# Tuning a nanobody against a bacterial DUF493 protein

The target was a bacterial DUF493 domain-containing protein.

Target sequence: MEETENKLHLEYPCAWIYKIIGTDEDEMRMAIDEIIQDRNCLVTFSRSSRNNSYRCLNVEVIVESESHRQTLYELLKAHRAIKIIL

Starting nanobody, numbered sequentially along the chain: QVQLQESGGGLVQPGGSLRLSCAASGDVSNINSWGWYRQSPGKQRELVATIGRLGLILHVYSVKGRFTISRENAKNAWYLQMNSLKPEDTGVYYCHAQVEGGPSSWGQGTQVTVSS

Backbone model:
């Protein structure tokens, strides 16, 4: 299936959502503050299970370019508070 | 597919107001952001304002405080309220929808002319 080729073409700037999973919401929010650094983002809680063993947050941010979008992805992925980025 | 229908352009004097509207039809559940772009003669299309699925709003600096983007989920529509219009706001305004997993959708464009 070749249906995914169009996912890589975005009109910038645009709003983008990163979905991140970790075990400590406060540390995850601190990671977001460190990495995003500007006020142009929204963070909302998204429940992943009733066990509450992990937290899923949605981070909406304006991305200015493909390079900017990928850089934020890599910084989030590398942060110790973020176990999974979707 | 998503199809977009624009309305609300026209001729207005400096200091006046216009309200642009965009209505979306088709598979609107996959839209991640809703926006307005404009293009002046001889220039490239530029972002004016955008609103994301979670409610994040951006107005570019040149229109901040004068233009307001808003969205009505129940009508699959979004708007650009344009106040305190200036001659430099003249151009063709396009509504835009960024579709997850697919190409962007664009309206046909509506002319806004600010002239005394």
């Amino acid at each position: 299936m070749e249906e995914t080729e169009n996912k890589l073409h975005l009109e910038y700037p645009c709003a983008w959502i990163y979905k991140i999973i970790g075990t400590d919401e406060d540390e995850m929010r601190m990671a977001i503050d460190e990495i995003i650094q500007d006020r142009n983002c929204l963070v909302t809680f998204s429940r992943s299970s009733r066990n509450n063993s992990y937290r899923c947050l949605n981070v909406e941010v304006i991305v200015e370019s493909e390079s900017h979008r990928q850089t934020l992805y890599e910084l989030l992925k590398a942060h110790r508070a973020i176990k999974i980025i979707l | 597919q998503v199809q977009l229908q624009e309305s609300g352009g026209g001729l207005v004097q400096p200091g006046g107001s216009l309200r642009l509207s965009c209505a979306a039809s088709g598979d609107v559940s996959n839209i991640n952001s809703w926006g307005w772009y404009r293009q002046s003669p001889g220039k490239q299309r530029e972002l004016v304002a955008t609103i994301g699925r979670l409610g994040l709003i951006l107005h570019v600096y040149s229109v901040k405080g004068r233009f307001t983007i808003s969205r009505e989920n129940a009508k699959n529509a979004w708007y650009l309220q344009m106040n305190s219009l200036k001659p430099e706001d003249t151009g063709v305004y396009y509504c835009h929808a960024q579709v997850e997993g697919g190409p962007s959708s664009w309206g046909q464009g509506t002319q806004v002319t600010v002239s005394s």

All structures and binding changes described here came from computational prediction, and none was measured.

## 1. Gly102→Leu

With Gly102→Leu, the nanobody was predicted to grip the target about as tightly as the starting design. The glycine, in CDR3, had no stable contact, and leucine only grazed target His9, while binder His96 lost its contact with target Glu11. A hydrophobic side chain probably gains little without a surface to bury against. The starting design remained the current lead.

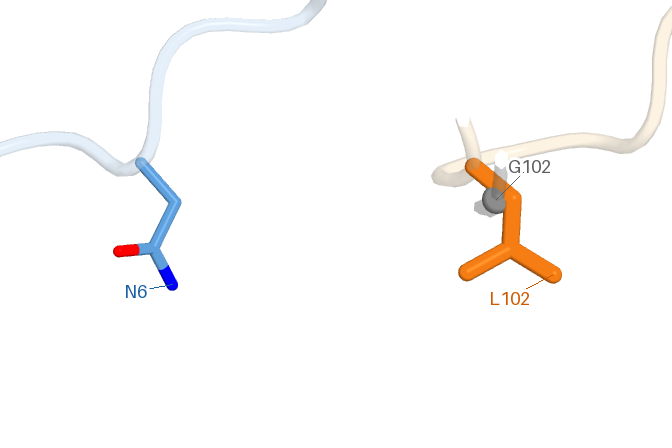
Gly102→Leu is shown with target Asn6, with the old residue in gray, the new in orange and the target's in blue. Throughout, dashed lines are the polar contacts of just the one model drawn; some don't hold up in repeat predictions, and the text doesn't count them.

## 2. His96→Arg

The His96→Arg variant was computed to bind about as strongly as the current lead and was not kept. Both side chains at this CDR3 position rested against target Glu11. Arginine can pair with glutamate, but no salt bridge appeared here.

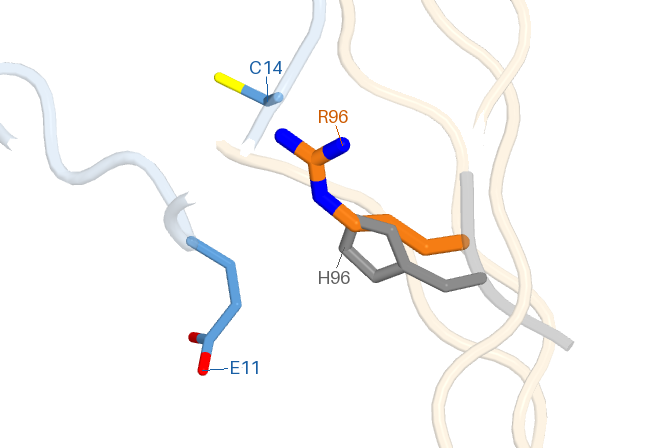
His96→Arg is shown with target Glu11 and Cys14.

## 3. Ser33→Asn

In the model, Ser33→Asn left the nanobody better at binding. Serine in CDR1 had only brushed target Ala15, whereas asparagine hydrogen-bonded to its backbone. Binder Leu58 also gained contact with target Pro13. The longer amide side chain plausibly reached a backbone partner that serine could not. This variant became the current lead.

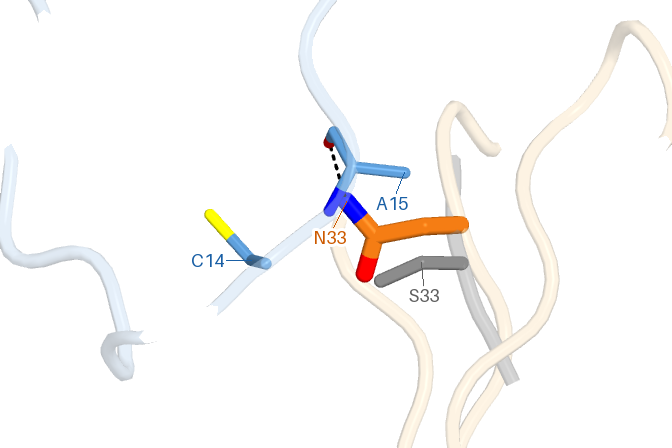
Ser33→Asn is shown with target Cys14 and Ala15.

## 4. Ser104→Asn

Ser104→Asn was predicted to be neutral for binding. The CDR3 serine had lightly touched target His9 and Glu11, and asparagine formed a hydrogen bond to the His9 backbone. A new hydrogen bond need not help, perhaps because it can simply replace one made with water. The substitution was set aside.

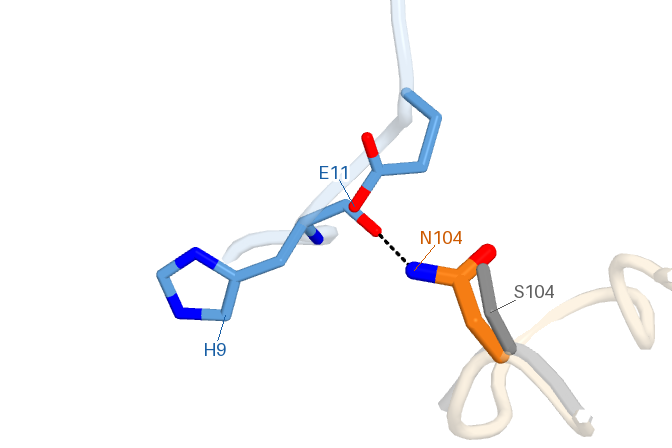
Ser104→Asn is shown with target His9 and Glu11.

## 5. Asn33→Arg

Once Asn33→Arg was made, the predicted grip was far looser than that of the current lead. Asparagine had bonded to the backbone of target Ala15, but with arginine the nanobody could not be placed reliably. A long, charged side chain may not fit so close to that strand. Asn33 stayed.

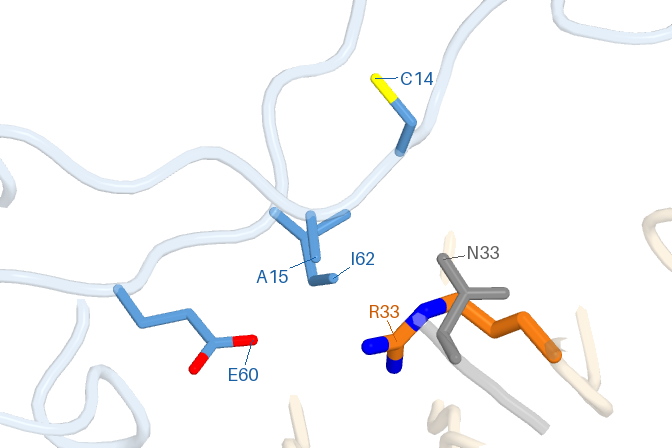
Asn33→Arg is shown with target Cys14, Ala15, Glu60 and Ile62.

## 6. Gly52→Glu + Leu54→Trp

The Gly52→Glu + Leu54→Trp variant was computed to bind far more weakly and was discarded. In the current lead's CDR2, Gly52 had skimmed target Ala15 and Glu60. Leu54 had lain against target Ile17, Asn58 and Glu60, with its backbone hydrogen-bonded to Glu60.

The variant gave no trustworthy binding arrangement. The new glutamate might have repelled target Glu60, or tryptophan might have been too bulky, but the two effects could not be separated.

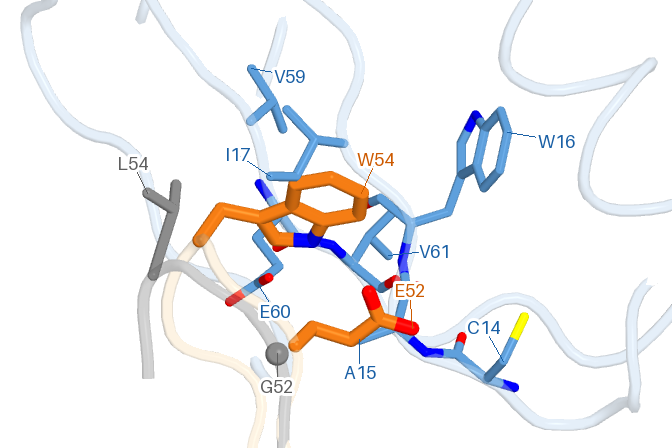
Gly52→Glu + Leu54→Trp is overlaid on the earlier design's pose, with target residues including Ala15, Ile17 and Glu60.

## 7. Leu56→Phe

In the model, Leu56→Phe left the nanobody much worse at binding. This CDR2 leucine had nestled among target Asn40, Cys41, Leu42, Glu60, Val61 and Ile62, and its backbone had bonded to Glu60. With phenylalanine, no dependable complex emerged. The rigid ring probably needed more room than this site offered, and Leu56 was retained.

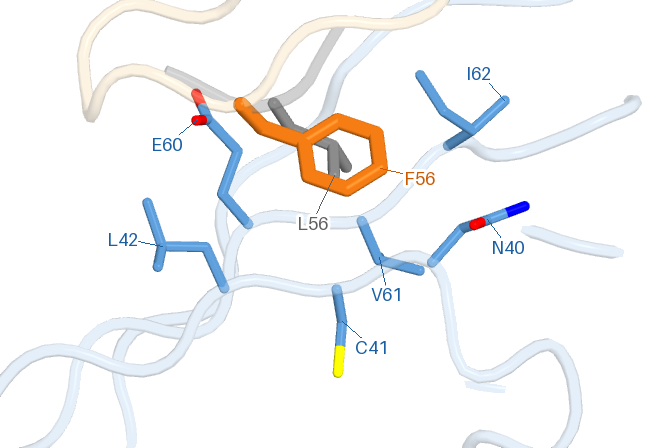
Leu56→Phe is shown with target Asn40, Cys41, Leu42, Glu60, Val61 and Ile62.

## 8. Leu54→Arg + Leu56→Gln

Leu54→Arg + Leu56→Gln was predicted to be highly detrimental. The two leucines had covered a surface that included target Ile17, Leu42 and Ile62, and without them the nanobody's placement was uncertain. Polar replacements likely suited that greasy surface poorly, although neither could be blamed alone. The current lead was unchanged.

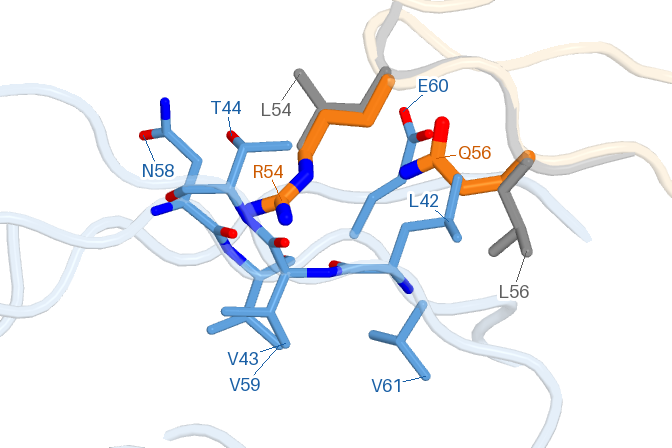
Leu54→Arg + Leu56→Gln is overlaid on the earlier design's pose, with target residues including Leu42, Asn58 and Glu60.

## 9. Arg53→Lys

After Arg53→Lys, the expected grip was about as tight as before. Lysine gave up this CDR2 arginine's contact with target Ile17 but preserved the hydrogen bond from its backbone to target Glu60. Binder Tyr37 also lost contact with target Glu11. Neither loss seemed to matter much, and the current lead kept Arg53.

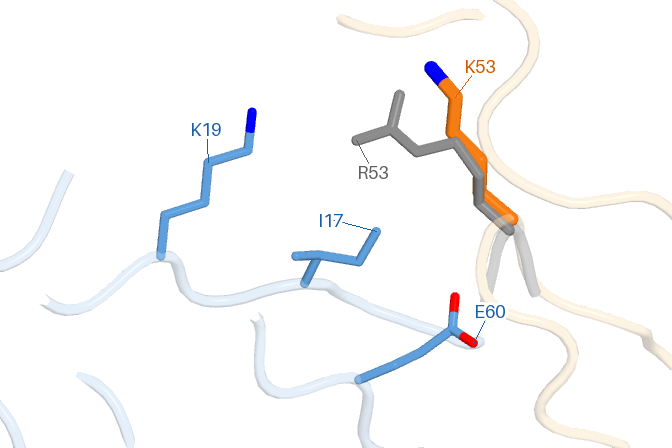
Arg53→Lys is shown with target Ile17, Lys19 and Glu60.

## 10. Leu56→Val

The Leu56→Val variant was computed to bind more strongly. Valine no longer reached target Val61 but kept leucine's other contacts, including the backbone bond to Glu60. Elsewhere, binder Asn33 settled against target Ala15, the backbone of binder Ile57 bonded to target Asn40, and binder Gln98 bonded to the backbone of target Glu11. Binder Tyr37 lost its Glu11 contact.

A shorter side chain that was still hydrophobic may have let the surrounding interface seat better. The current lead now carried Asn33 and Val56.

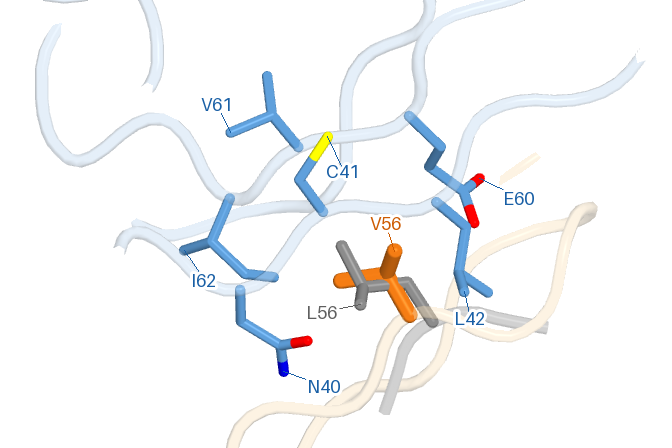
Leu56→Val is shown with target Asn40, Cys41, Leu42, Glu60, Val61 and Ile62.

## 11. Arg53→Ala

In the model, Arg53→Ala left binding no better or worse. Like lysine, alanine lost the contact with target Ile17 and kept the backbone bond to target Glu60. Since most of the side chain could go at no evident cost, this position probably contributed through its main chain. The substitution was not adopted.

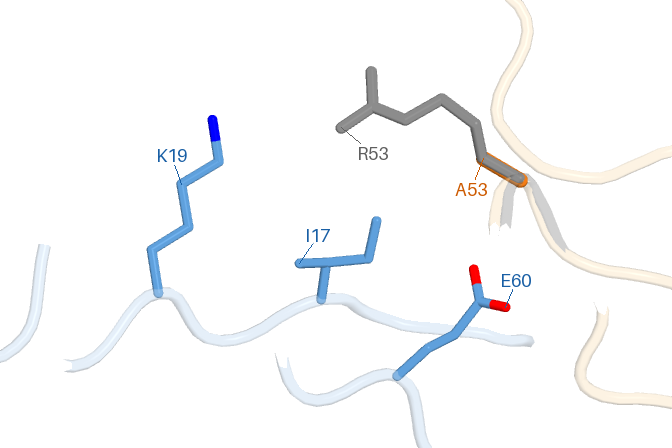
Arg53→Ala is shown with target Ile17, Lys19 and Glu60.

## 12. Val56→Asn

Val56→Asn was predicted to harm binding severely. Valine had fitted against target Cys41, Leu42, Ile62 and their neighbours, whereas the asparagine variant had no convincing docked position. The two residues are similar in size, which suggests that the site needed hydrophobic character as well as compactness. Val56 stayed.

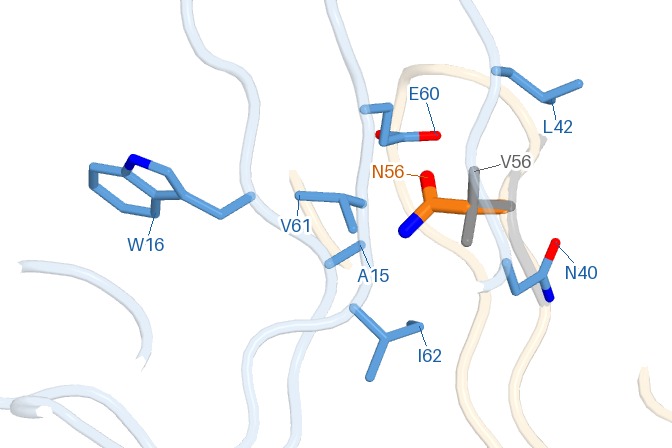
Val56→Asn is overlaid on the earlier design's pose, with target residues including Asn40, Leu42, Glu60 and Ile62.

## 13. Arg53→Ala + Val56→Leu

With Arg53→Ala + Val56→Leu, the nanobody was predicted to hold the target more loosely. Alanine again lost target Ile17, and leucine regained target Val61. Binder Leu58 came away from target Pro13, and binder Gln98 lost its bond to the target Glu11 backbone. Because Arg53→Ala alone had been neutral, the return to leucine was the likelier cause. The current lead stood.

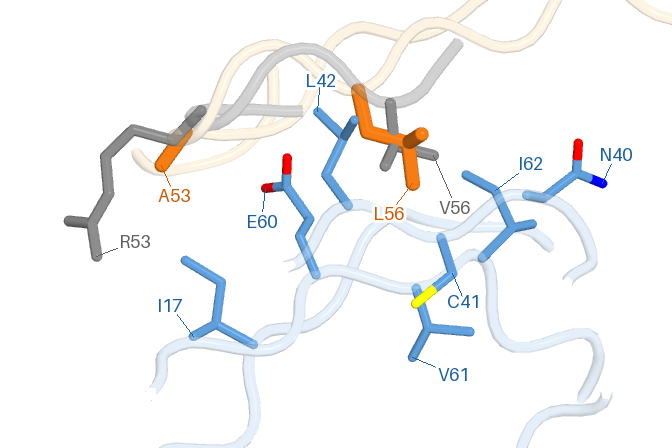
Arg53→Ala + Val56→Leu is shown with target residues including Ile17, Leu42, Glu60 and Val61.

## 14. Leu54→Tyr

The Leu54→Tyr variant was computed to bind more weakly and was dropped. Tyrosine touched target Ile17, Asn58 and Glu60 as leucine had, and kept the backbone bond to Glu60, so the local contacts did not explain the decline. Binder Gln98 lost its bond to the target Glu11 backbone, possibly because the larger ring shifted the nanobody.

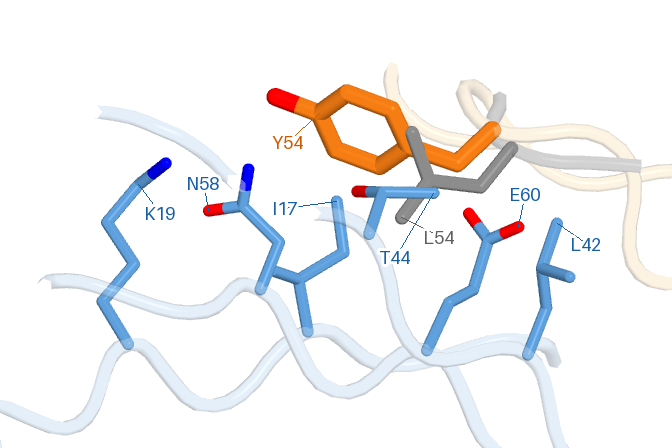
Leu54→Tyr is shown with target residues including Ile17, Asn58 and Glu60.

## 15. Thr50→Leu + Leu58→Tyr

In the model, Thr50→Leu + Leu58→Tyr made the nanobody a better binder. Within CDR2, Thr50 had only grazed target Pro13, Cys14 and Ile62, whereas leucine packed against Cys14, Ala15 and Ile62. Binder Tyr58 retained leucine's contacts with target Pro13 and Ile62. Binder Ile57 lost its bond to target Asn40, and binder Trp106 lost contact with target Glu11.

Fuller hydrophobic packing at position 50 was a plausible explanation, but neither substitution was tested alone. Both entered the current lead.

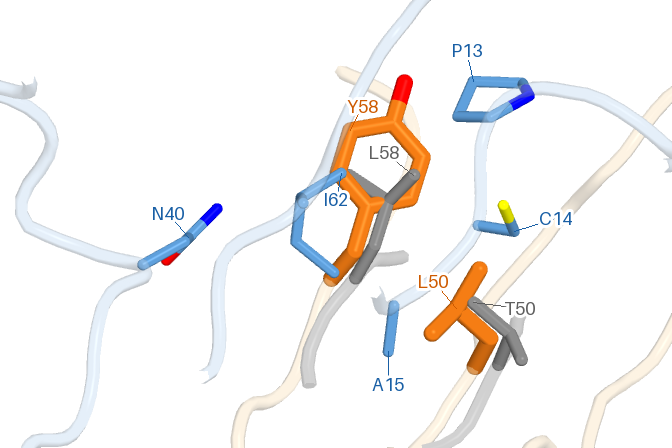
Thr50→Leu + Leu58→Tyr is shown with target Pro13, Cys14, Ala15, Asn40 and Ile62.

## 16. Asn33→Phe + Tyr58→Ile

Asn33→Phe + Tyr58→Ile was predicted to be strongly detrimental. Phenylalanine lay against target Cys14 and Ala15, but its side chain could not make asparagine's hydrogen bond to the Ala15 backbone. Isoleucine kept target Ile62 and lost Pro13, while binder Trp106 regained target Glu11. The missing bond, the lost proline contact or both could have caused the drop. Neither substitution was kept.

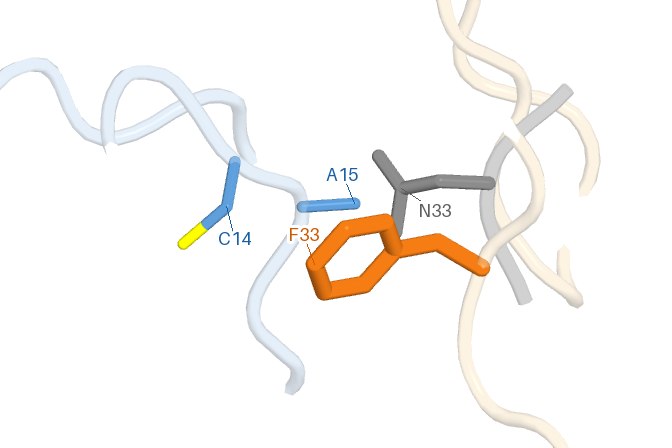
Asn33→Phe is shown with target Cys14 and Ala15.

## The final design and what the target favors

The best design was variant 15, which carried Ser33→Asn + Thr50→Leu + Leu56→Val + Leu58→Tyr. It was predicted to bind far better than the starting nanobody, with moderate confidence in its modelled interface.

Final sequence: QVQLQESGGGLVQPGGSLRLSCAASGDVSNINNWGWYRQSPGKQRELVALIGRLGVIYHVYSVKGRFTISRENAKNAWYLQMNSLKPEDTGVYYCHAQVEGGPSSWGQGTQVTVSS

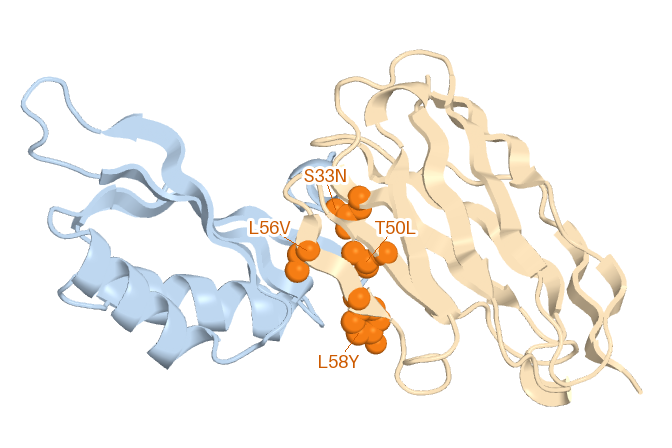
The final complex is shown with the target in pale blue, the binder in pale orange and the side chains that differ from the start as orange spheres.

The predictions favored an interface carried mainly by CDR2, with the backbone of binder residues 53 to 56 hydrogen-bonded to target Glu60. Binder position 56 did best with a compact hydrophobic side chain against target Cys41, Leu42 and Ile62: valine beat leucine, while phenylalanine and asparagine fared very poorly. At binder position 54, leucine was preferred to tyrosine beside target Ile17. Binder Leu50 and Tyr58 were favored as a pair, covering target Pro13 to Ala15 and Ile62.

In CDR1, the predictions favored a small polar side chain at position 33, with asparagine reaching the target Ala15 backbone. They argued against arginine there, and every variant that put an aromatic or polar residue at binder position 54 or 56 lost ground, though some carried a second substitution. The side chains tried at binder positions 53, 96, 102 and 104 made little predicted difference on their own.